Fitting a nanobody to an NlpE-like protein

A surface that mixes polar and oily groups poses an awkward chemical problem. A binder gains by covering the oily ones, but each polar group it buries needs a replacement for the water it displaces. The target here, an NlpE-like protein from Tenacibaculum, presents such a mixture across its strands and loops.

Target sequence: MRKITLVLFLFTTVFSSIAQNREGSLFYSTVEKTDSIYKANVDIYEVGKIEYIQIQLVDENKNELASEMAQLINREGKYFLSFKNTEKPVYPENIELTLKNEYNEINYPQINIKLYDASLRILDYSQTVFY

Starting nanobody (VHH): EVQLVESGGGLVQAGGSLRLSCAASGFTFSSYPMTWYRQAPGKEREWVAAIPTEIPGTYADSVKGRFTISRDNSKNTVYLQMNSLKPEDTAVYYCNVIDPSSAWPNQQYWGQGTQVTVSS

Structure prediction before any mutation:
């Protein structure tokens, strides 16, 4: 057992029956659901060719219900997240993404986090299902 | 079903301009990034430009400063404005979208293409 985060164990046991999560190899992410809001925290190990980050909500039939996309901009080693004509400084190891669901009850909602290069080819992704 | 239909290609002199269009249907257009590729005879298909949903477009180095990608969500259409055209720009131009209804990465849909020919 790693020395970290005994507190996270307690939270995950309440909903840790989610055994079907797929983690990315280029990043680590956590997704929290509070009512209709999904909040992701993304830790990118190395930015490399990553240009865009998408957070996507799908239902149990894999229909897309909501999606947001941001651009990760590198200016001489300083990073910025550009979203809806707004730009803010960020650290690649601590990127926050928020997605609001405007639909009522959704069975087994799934959050996908996808990383893209400049040509919009997927470099990596993760999936989190809420039971 | 996803359908992409390119138009606006033709014959033009070097230094001239063309505007390509790609009409899209069968998905929520405003939610998905759109891409232009091109393929010259006997060569591999190459990326030209991409436009995210509400973020400025990105470009291949060979077209940066000459081409402009844009979209009109009310018409479900993406455009490629091509200025200062060179013979090297001669190719079939394709628009593309990553499968907008799938959680599965890497599935893409292509249009039939539109021919652009730039004469000296």
């Amino acid at each position: 057992m790693r020395k970290i985060t005994l507190v996270l164990f307690l939270f995950t046991t309440v909903f840790s029956s989610i055994a079907q999560n797929r983690e990315g190899s280029l990043f680590y992410s956590t997704v929290e659901k509070t009512d209709s809001i999904y909040k992701a925290n993304v830790d990118i190990y190395e930015v490399g060719k990553i240009e865009y980050i998408q957070i996507q909500l799908v239902d149990e039939n894999k229909n897309e219900l909501a999606s947001e996309m941001a651009q990760l901009i590198n200016r001489e080693g300083k990073y910025f997240l550009s979203f809806k004509n707004t730009e803010k400084p960020v650290y690649p190891e601590n990127i926050e993404l928020t997605l609001k669901n405007e639909y009522n009850e959704i069975n087994y909602p799934q959050i996908n986090i996808k990383l893209y290069d400049a040509s919009l080819r997927i470099l990596d992704y993760s999936q989190t299902v809420f039971y | 079903e996803v359908q992409l239909v390119e138009s606006g290609g033709g014959l033009v002199q070097a230094g001239g301009s063309l505007r390509l269009s790609c009409a899209a249907s069968g998905f929520t257009f405003s939610s998905y990034p759109m891409t232009w590729y091109r393929q010259a005879p006997g060569k591999e298909r190459e990326w030209v430009a991409a436009i995210p949903t509400e973020i400025p477009g990105t470009y291949a180095d060979s077209v940066k400063g000459r081409f402009t990608i844009s979209r009109d969500n009310s018409k479900n259409t993406v455009y490629l404005q091509m200025n200062s055209l060179k013979p090297e720009d001669t190719a079939v131009y394709y628009c593309n979208v990553i499968d907008p209804s799938s959680a599965w990465p890497n599935q893409q849909y292509w249009g039939q293409g539109t021919q652009v020919t730039v004469s000296s």

All structures and binding outcomes here are computed, not measured. Residues are numbered sequentially along each chain, not by an antibody scheme. Mutations are always in the binder, whose recognition loops are CDR1, CDR2 and CDR3. Each mutant is compared with the baseline, the best design so far. At first that is the starting nanobody, which cannot be placed reliably on the target.

1. Would S102G with P105E make the nanobody a worse or a better binder? Result: worse, as predicted. These CDR3 mutations remove a hydroxyl and swap a rigid proline for a negative charge. Both could loosen the loop, but without a reliable pose that explanation is a guess.

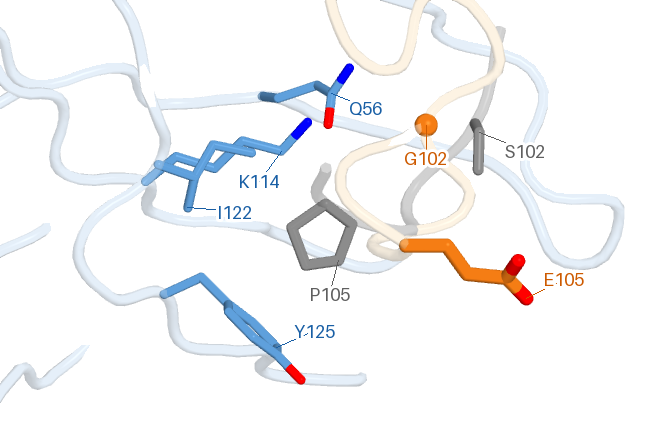
S102G and P105E with target Q56, K114, I122 and Y125, showing old side chains in gray, new ones in orange and target residues in blue. Each close-up shows one of several predicted models, with close polar atoms joined by dashes; a bond that most other predictions lack is treated as absent in the text.

2. What do S102Q and N106G do to binding? Result: predicted binding is about unchanged. CDR3 gains an amide side chain at one position and loses one at another. The pose remains uncertain, and neither mutation is kept.

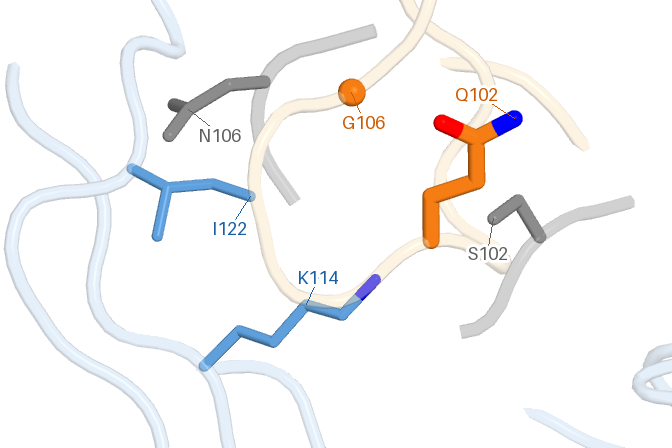
S102Q and N106G with target K114 and I122.

3. What is the verdict on P33V with S102L? Result: detrimental in the model. Valine replaces a CDR1 proline, and leucine puts an oily group where CDR3 had a small polar one. The added hydrophobic bulk brings no dependable pose, and the baseline stays.

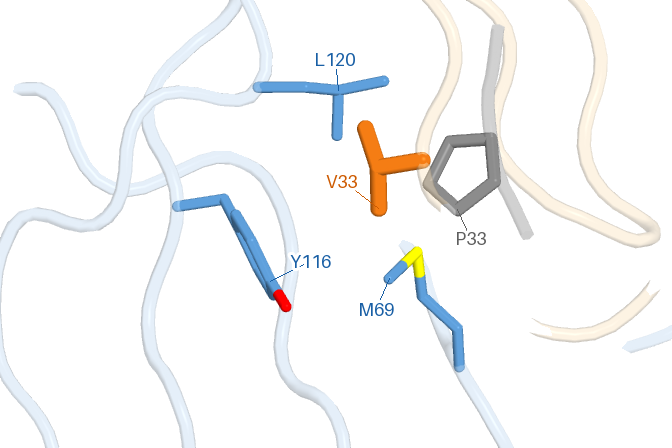
P33V with target M69, Y116 and L120.

4. Does P56F with S102G raise, lower or preserve binding? Result: it lowers predicted binding. CDR2 trades a proline for a large aromatic ring, while CDR3 loses a serine side chain. Both mutants carrying S102G have fared worse, though its partners could be responsible.

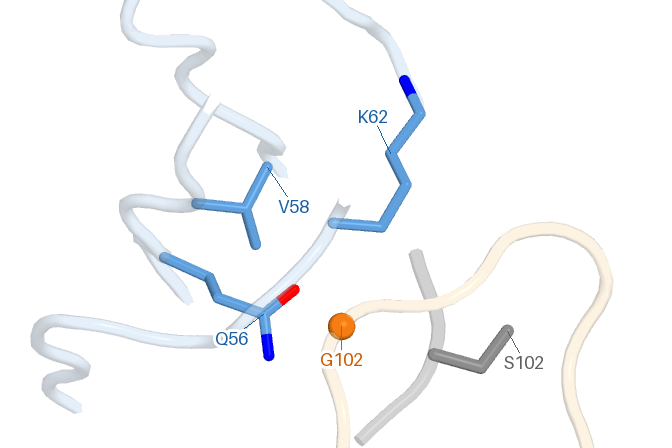
S102G with target Q56, V58 and K62.

5. Would the G57I and T58S mutant be preferred over the baseline? Result: no, the baseline is predicted to bind better. In CDR2, a branched side chain replaces flexible glycine, and its neighbor loses a methyl group. There are no trustworthy contacts to show which change matters.

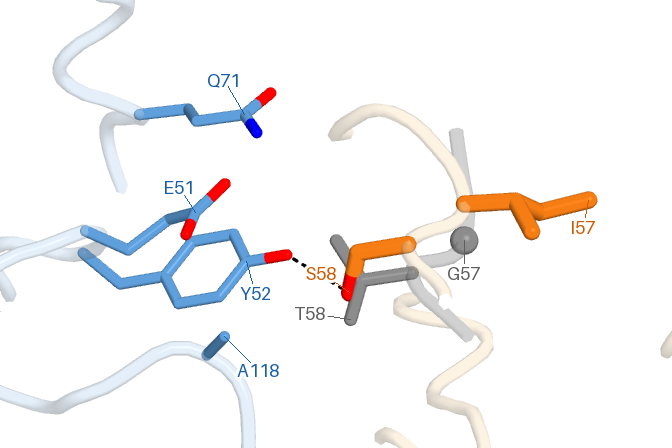
G57I and T58S with target E51, Y52, Q71 and A118.

6. Would P56M with P105D make binding worse or better? Result: neither, according to the prediction. CDR2 gains a flexible, oily methionine and CDR3 an acidic aspartate, each in place of proline. The effects could be small or could cancel, and the baseline is unchanged.

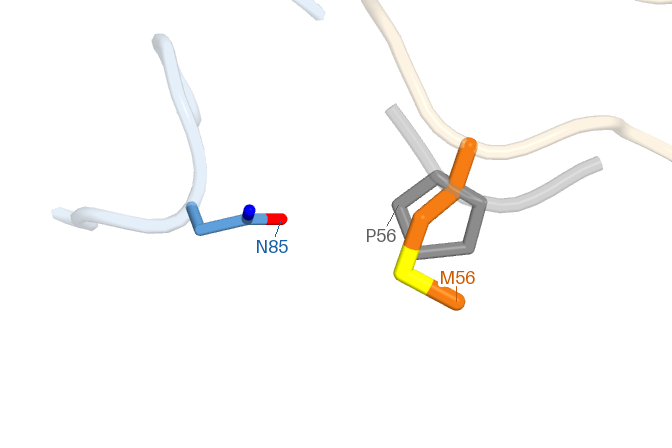
P56M with target N85.

7. What consequence do S31Q and A50I have? Result: modelled binding becomes weaker. Both enlarge a small side chain, a polar one in CDR1 and a nonpolar one in CDR2. Crowding is possible, but the pose is too uncertain to show it.

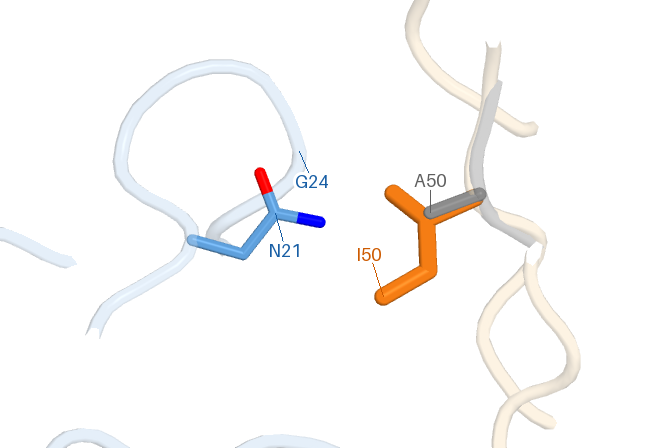
A50I with target N21 and G24, the old binder laid onto the new pose.

8. What is the verdict on T58I with P100H? Result: predicted to be detrimental. CDR2 loses a hydroxyl that could form hydrogen bonds, and CDR3 exchanges proline for a polar aromatic ring. No reliable contacts explain the decline, and both are dropped.

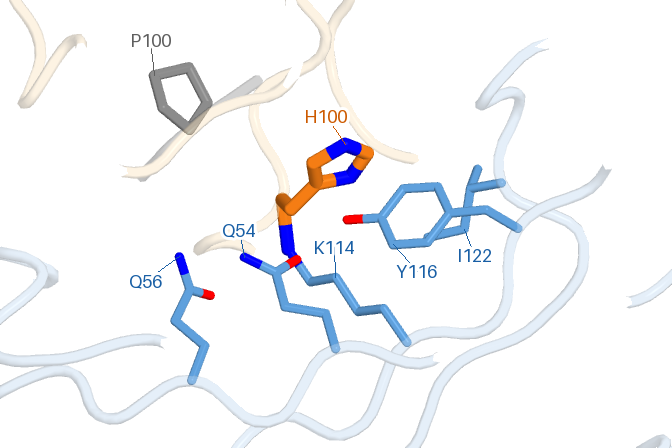
P100H with target Q54, Q56, K114, Y116 and I122, the old binder laid onto the new pose.

9. Do P56L and P105V raise, lower or preserve binding? Result: they roughly preserve it in the model. Prolines in CDR2 and CDR3 give way to oily side chains that constrain the backbone less. The nanobody still finds no clear placement, so the baseline holds.

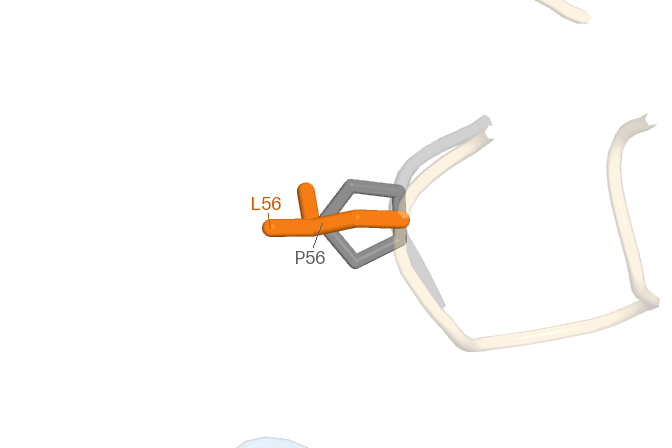
P56L, with no target residue close enough to be drawn.

10. Would P33E with N106G be preferred for engaging the target? Result: no, the prediction favors the baseline. CDR1 gains a negative charge and CDR3 loses an amide. N106G also appears in the neutral second mutant, which casts suspicion on P33E without isolating it.

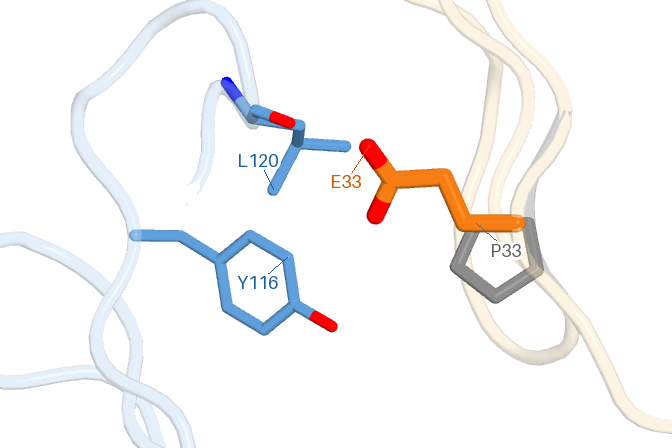
P33E with target Y116 and L120, the old binder laid onto the new pose.

11. Would A50W with I55S make a worse or a better binder? Result: worse, by prediction. Within CDR2, a methyl side chain becomes a bulky indole and an oily isoleucine becomes a small polar serine. Either crowding or lost hydrophobic surface could be the cost, but the pose is unresolved.

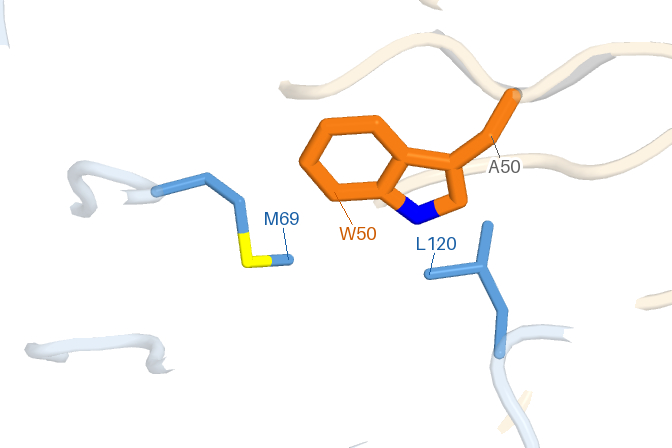
A50W with target M69 and L120, the old binder laid onto the new pose.

12. How do A50L and E54R affect binding? Result: it is expected to weaken. CDR2 gains bulk at position 50 and flips from negative to positive at 54. Three larger replacements for A50 have now fared worse, hinting at limited room, although each comes with another mutation.

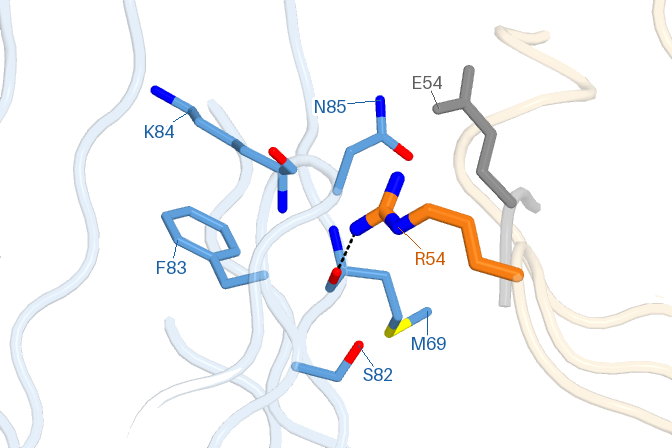
E54R with target M69, S82, F83, K84 and N85.

13. What is the verdict on T35Y with P52R? Result: computed to be detrimental. A large tyrosine enters CDR1, and a long, charged arginine replaces a compact CDR2 proline. Both need more space, though no dependable pose reveals whether that is the trouble.

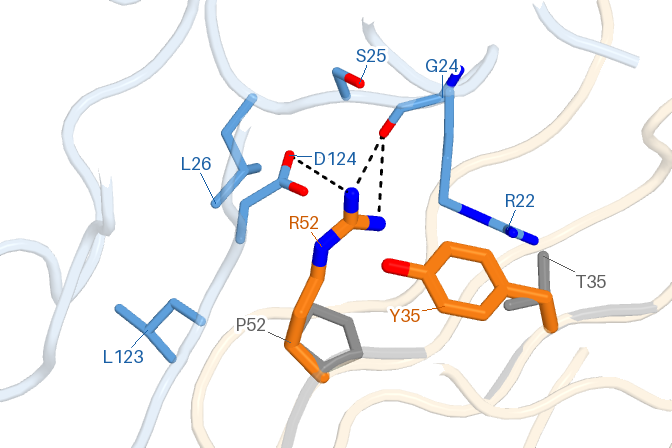
T35Y and P52R with target R22, G24, S25, L26, L123 and D124, the old binder laid onto the new pose.

14. Does T58P with S101R raise, lower or preserve binding? Result: it lowers modelled binding. Proline removes both a hydroxyl and a backbone hydrogen-bond donor from CDR2, while arginine adds positive charge to CDR3. Placement stays uncertain, and the starting nanobody remains the baseline.

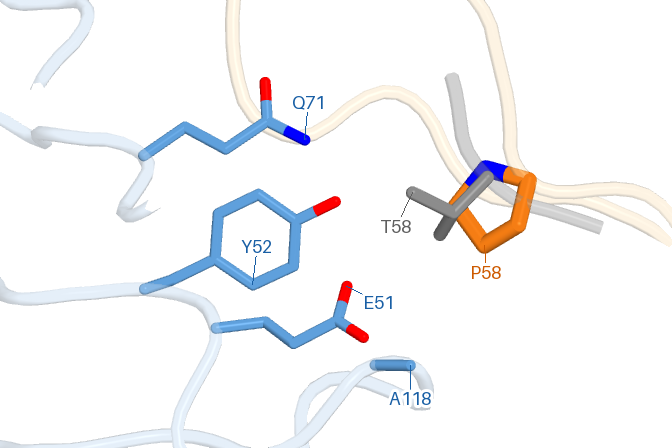
T58P with target E51, Y52, Q71 and A118.

15. Would the P56M and T58S mutant be preferred over the baseline? Result: yes, it is predicted to bind better. The pose is now clear enough to read. In CDR2, S58 hydrogen-bonds to target Y52 and to the backbone of target A118, while M56 only grazes target Y52 and Q71. Serine's small hydroxyl seems well suited to this polar spot, and removing proline may help the loop settle against it. Each mutation has appeared with another partner without benefit, so neither earns sole credit. Both are carried forward.

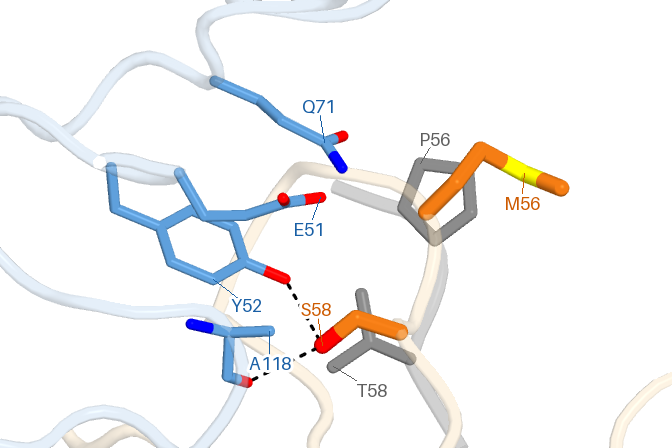
P56M and T58S with target E51, Y52, Q71 and A118.

16. Would G57S with S102T make binding worse or better? Result: far better in the prediction. In CDR2, G57 only brushes target Y52, whereas S57 makes backbone hydrogen bonds to target Y52 and Q71. In CDR3, the faint contact between S102 and target K114 becomes a backbone hydrogen bond from T102. Because these bonds use the main chain, the side chains may work indirectly: serine is less flexible than glycine, and branched threonine is more restricted than serine. Their contributions cannot be separated, and both join the baseline.

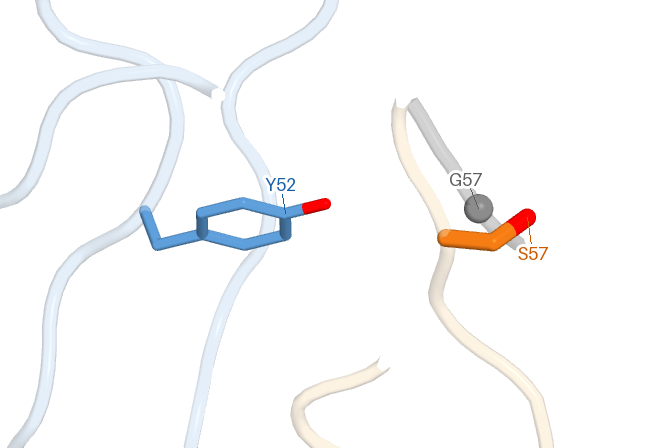
G57S with target Y52.

17. What consequence do P100L and W104P have? Result: predicted binding becomes stronger. In CDR3, P100 makes a backbone hydrogen bond to target Q56; L100 instead makes one to target K114 and rests against target Y116, an aromatic partner that suits leucine. W104 lies against target I122 and Y125, whereas P104 just skims I122. Meanwhile, binder S101 gains a backbone hydrogen bond to target Q56 and contact with target E64. The loop appears to rearrange in a way that outweighs losing the tryptophan's contacts. Both mutations are kept.

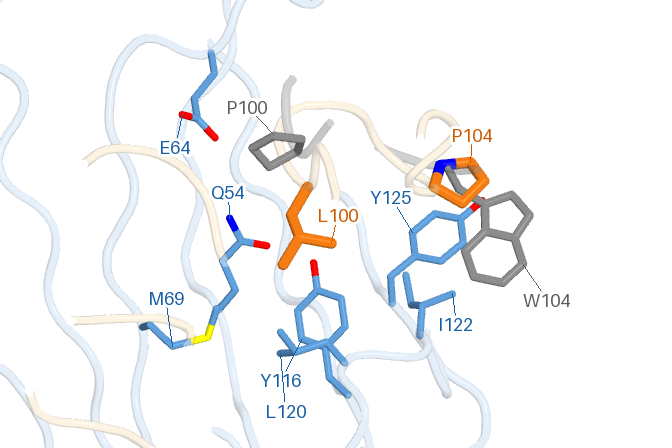
P100L and W104P with target Q54, E64, M69, Y116, L120, I122 and Y125.

18. Do S58T and L100P raise, lower or preserve binding? Result: they lower predicted binding. Both restore starting residues. In CDR2, T58 retains serine's other contacts with target E51, Y52 and A118 but loses the backbone hydrogen bond to Y52. In CDR3, P100 makes backbone hydrogen bonds to target Q56 and K114 but gives up leucine's packing against target Y116. Elsewhere, binder T35, A50 and P104 gain contact with target L120, S119 and Y125, respectively. However, binder I55 leaves target N85, and binder S57 and S101 lose their backbone bonds to target Q71 and Q56. The losses seem to outweigh the gains, and neither reversal is kept.

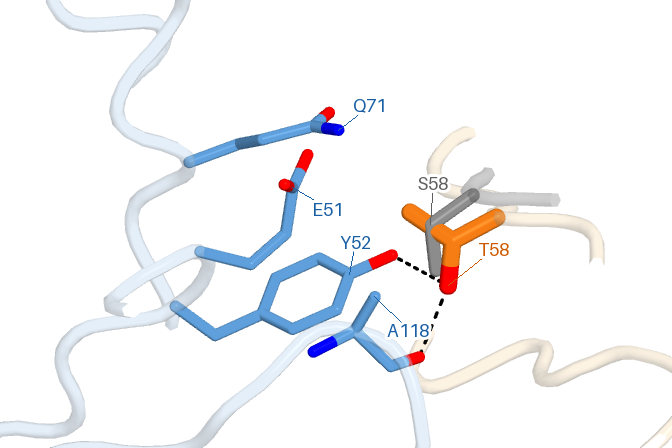
S58T with target E51, Y52, Q71 and A118.

The best design is mutant 17, carrying P56M, G57S, T58S, P100L, S102T and W104P. It is predicted to bind far better than the start, with a confidently modelled interface.

Final sequence: EVQLVESGGGLVQAGGSLRLSCAASGFTFSSYPMTWYRQAPGKEREWVAAIPTEIMSSYADSVKGRFTISRDNSKNTVYLQMNSLKPEDTAVYYCNVIDLSTAPPNQQYWGQGTQVTVSS

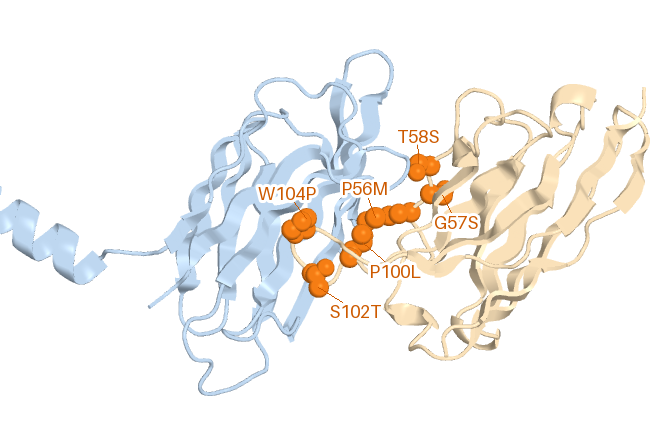
The final complex, with the target in pale blue, the binder in pale orange and side chains that differ from the start as orange spheres.

What does this target want? The predictions favor hydrogen bonds, many from the binder's backbone, surrounded by moderately sized oily groups. In CDR2, that means small polar residues at 57 and 58: S57 bonds to target Q71, and S58 to target Y52 and A118. Beside them, flexible M56 lies across target Y52, M69, A70 and Q71, while I55 meets target N85.

In CDR3, the predictions favor an oily L100 against target Y116, followed by small polar S101 and T102, with the backbone of this stretch bonding to target K114 and Q56. Binder P105 covers target I122, and a large aromatic at 104 appears dispensable. Compact binder residues P33, A50 and P52 gather around target L120, while framework W47 covers target A118 and S119.

The predictions argue against replacing that compact trio with bulky or charged residues, putting isoleucine or proline at 58, placing glycine at 102, or restoring T58 and P100 together. Because every mutant changes two positions, these preferences are firmer for the combinations than for any single residue.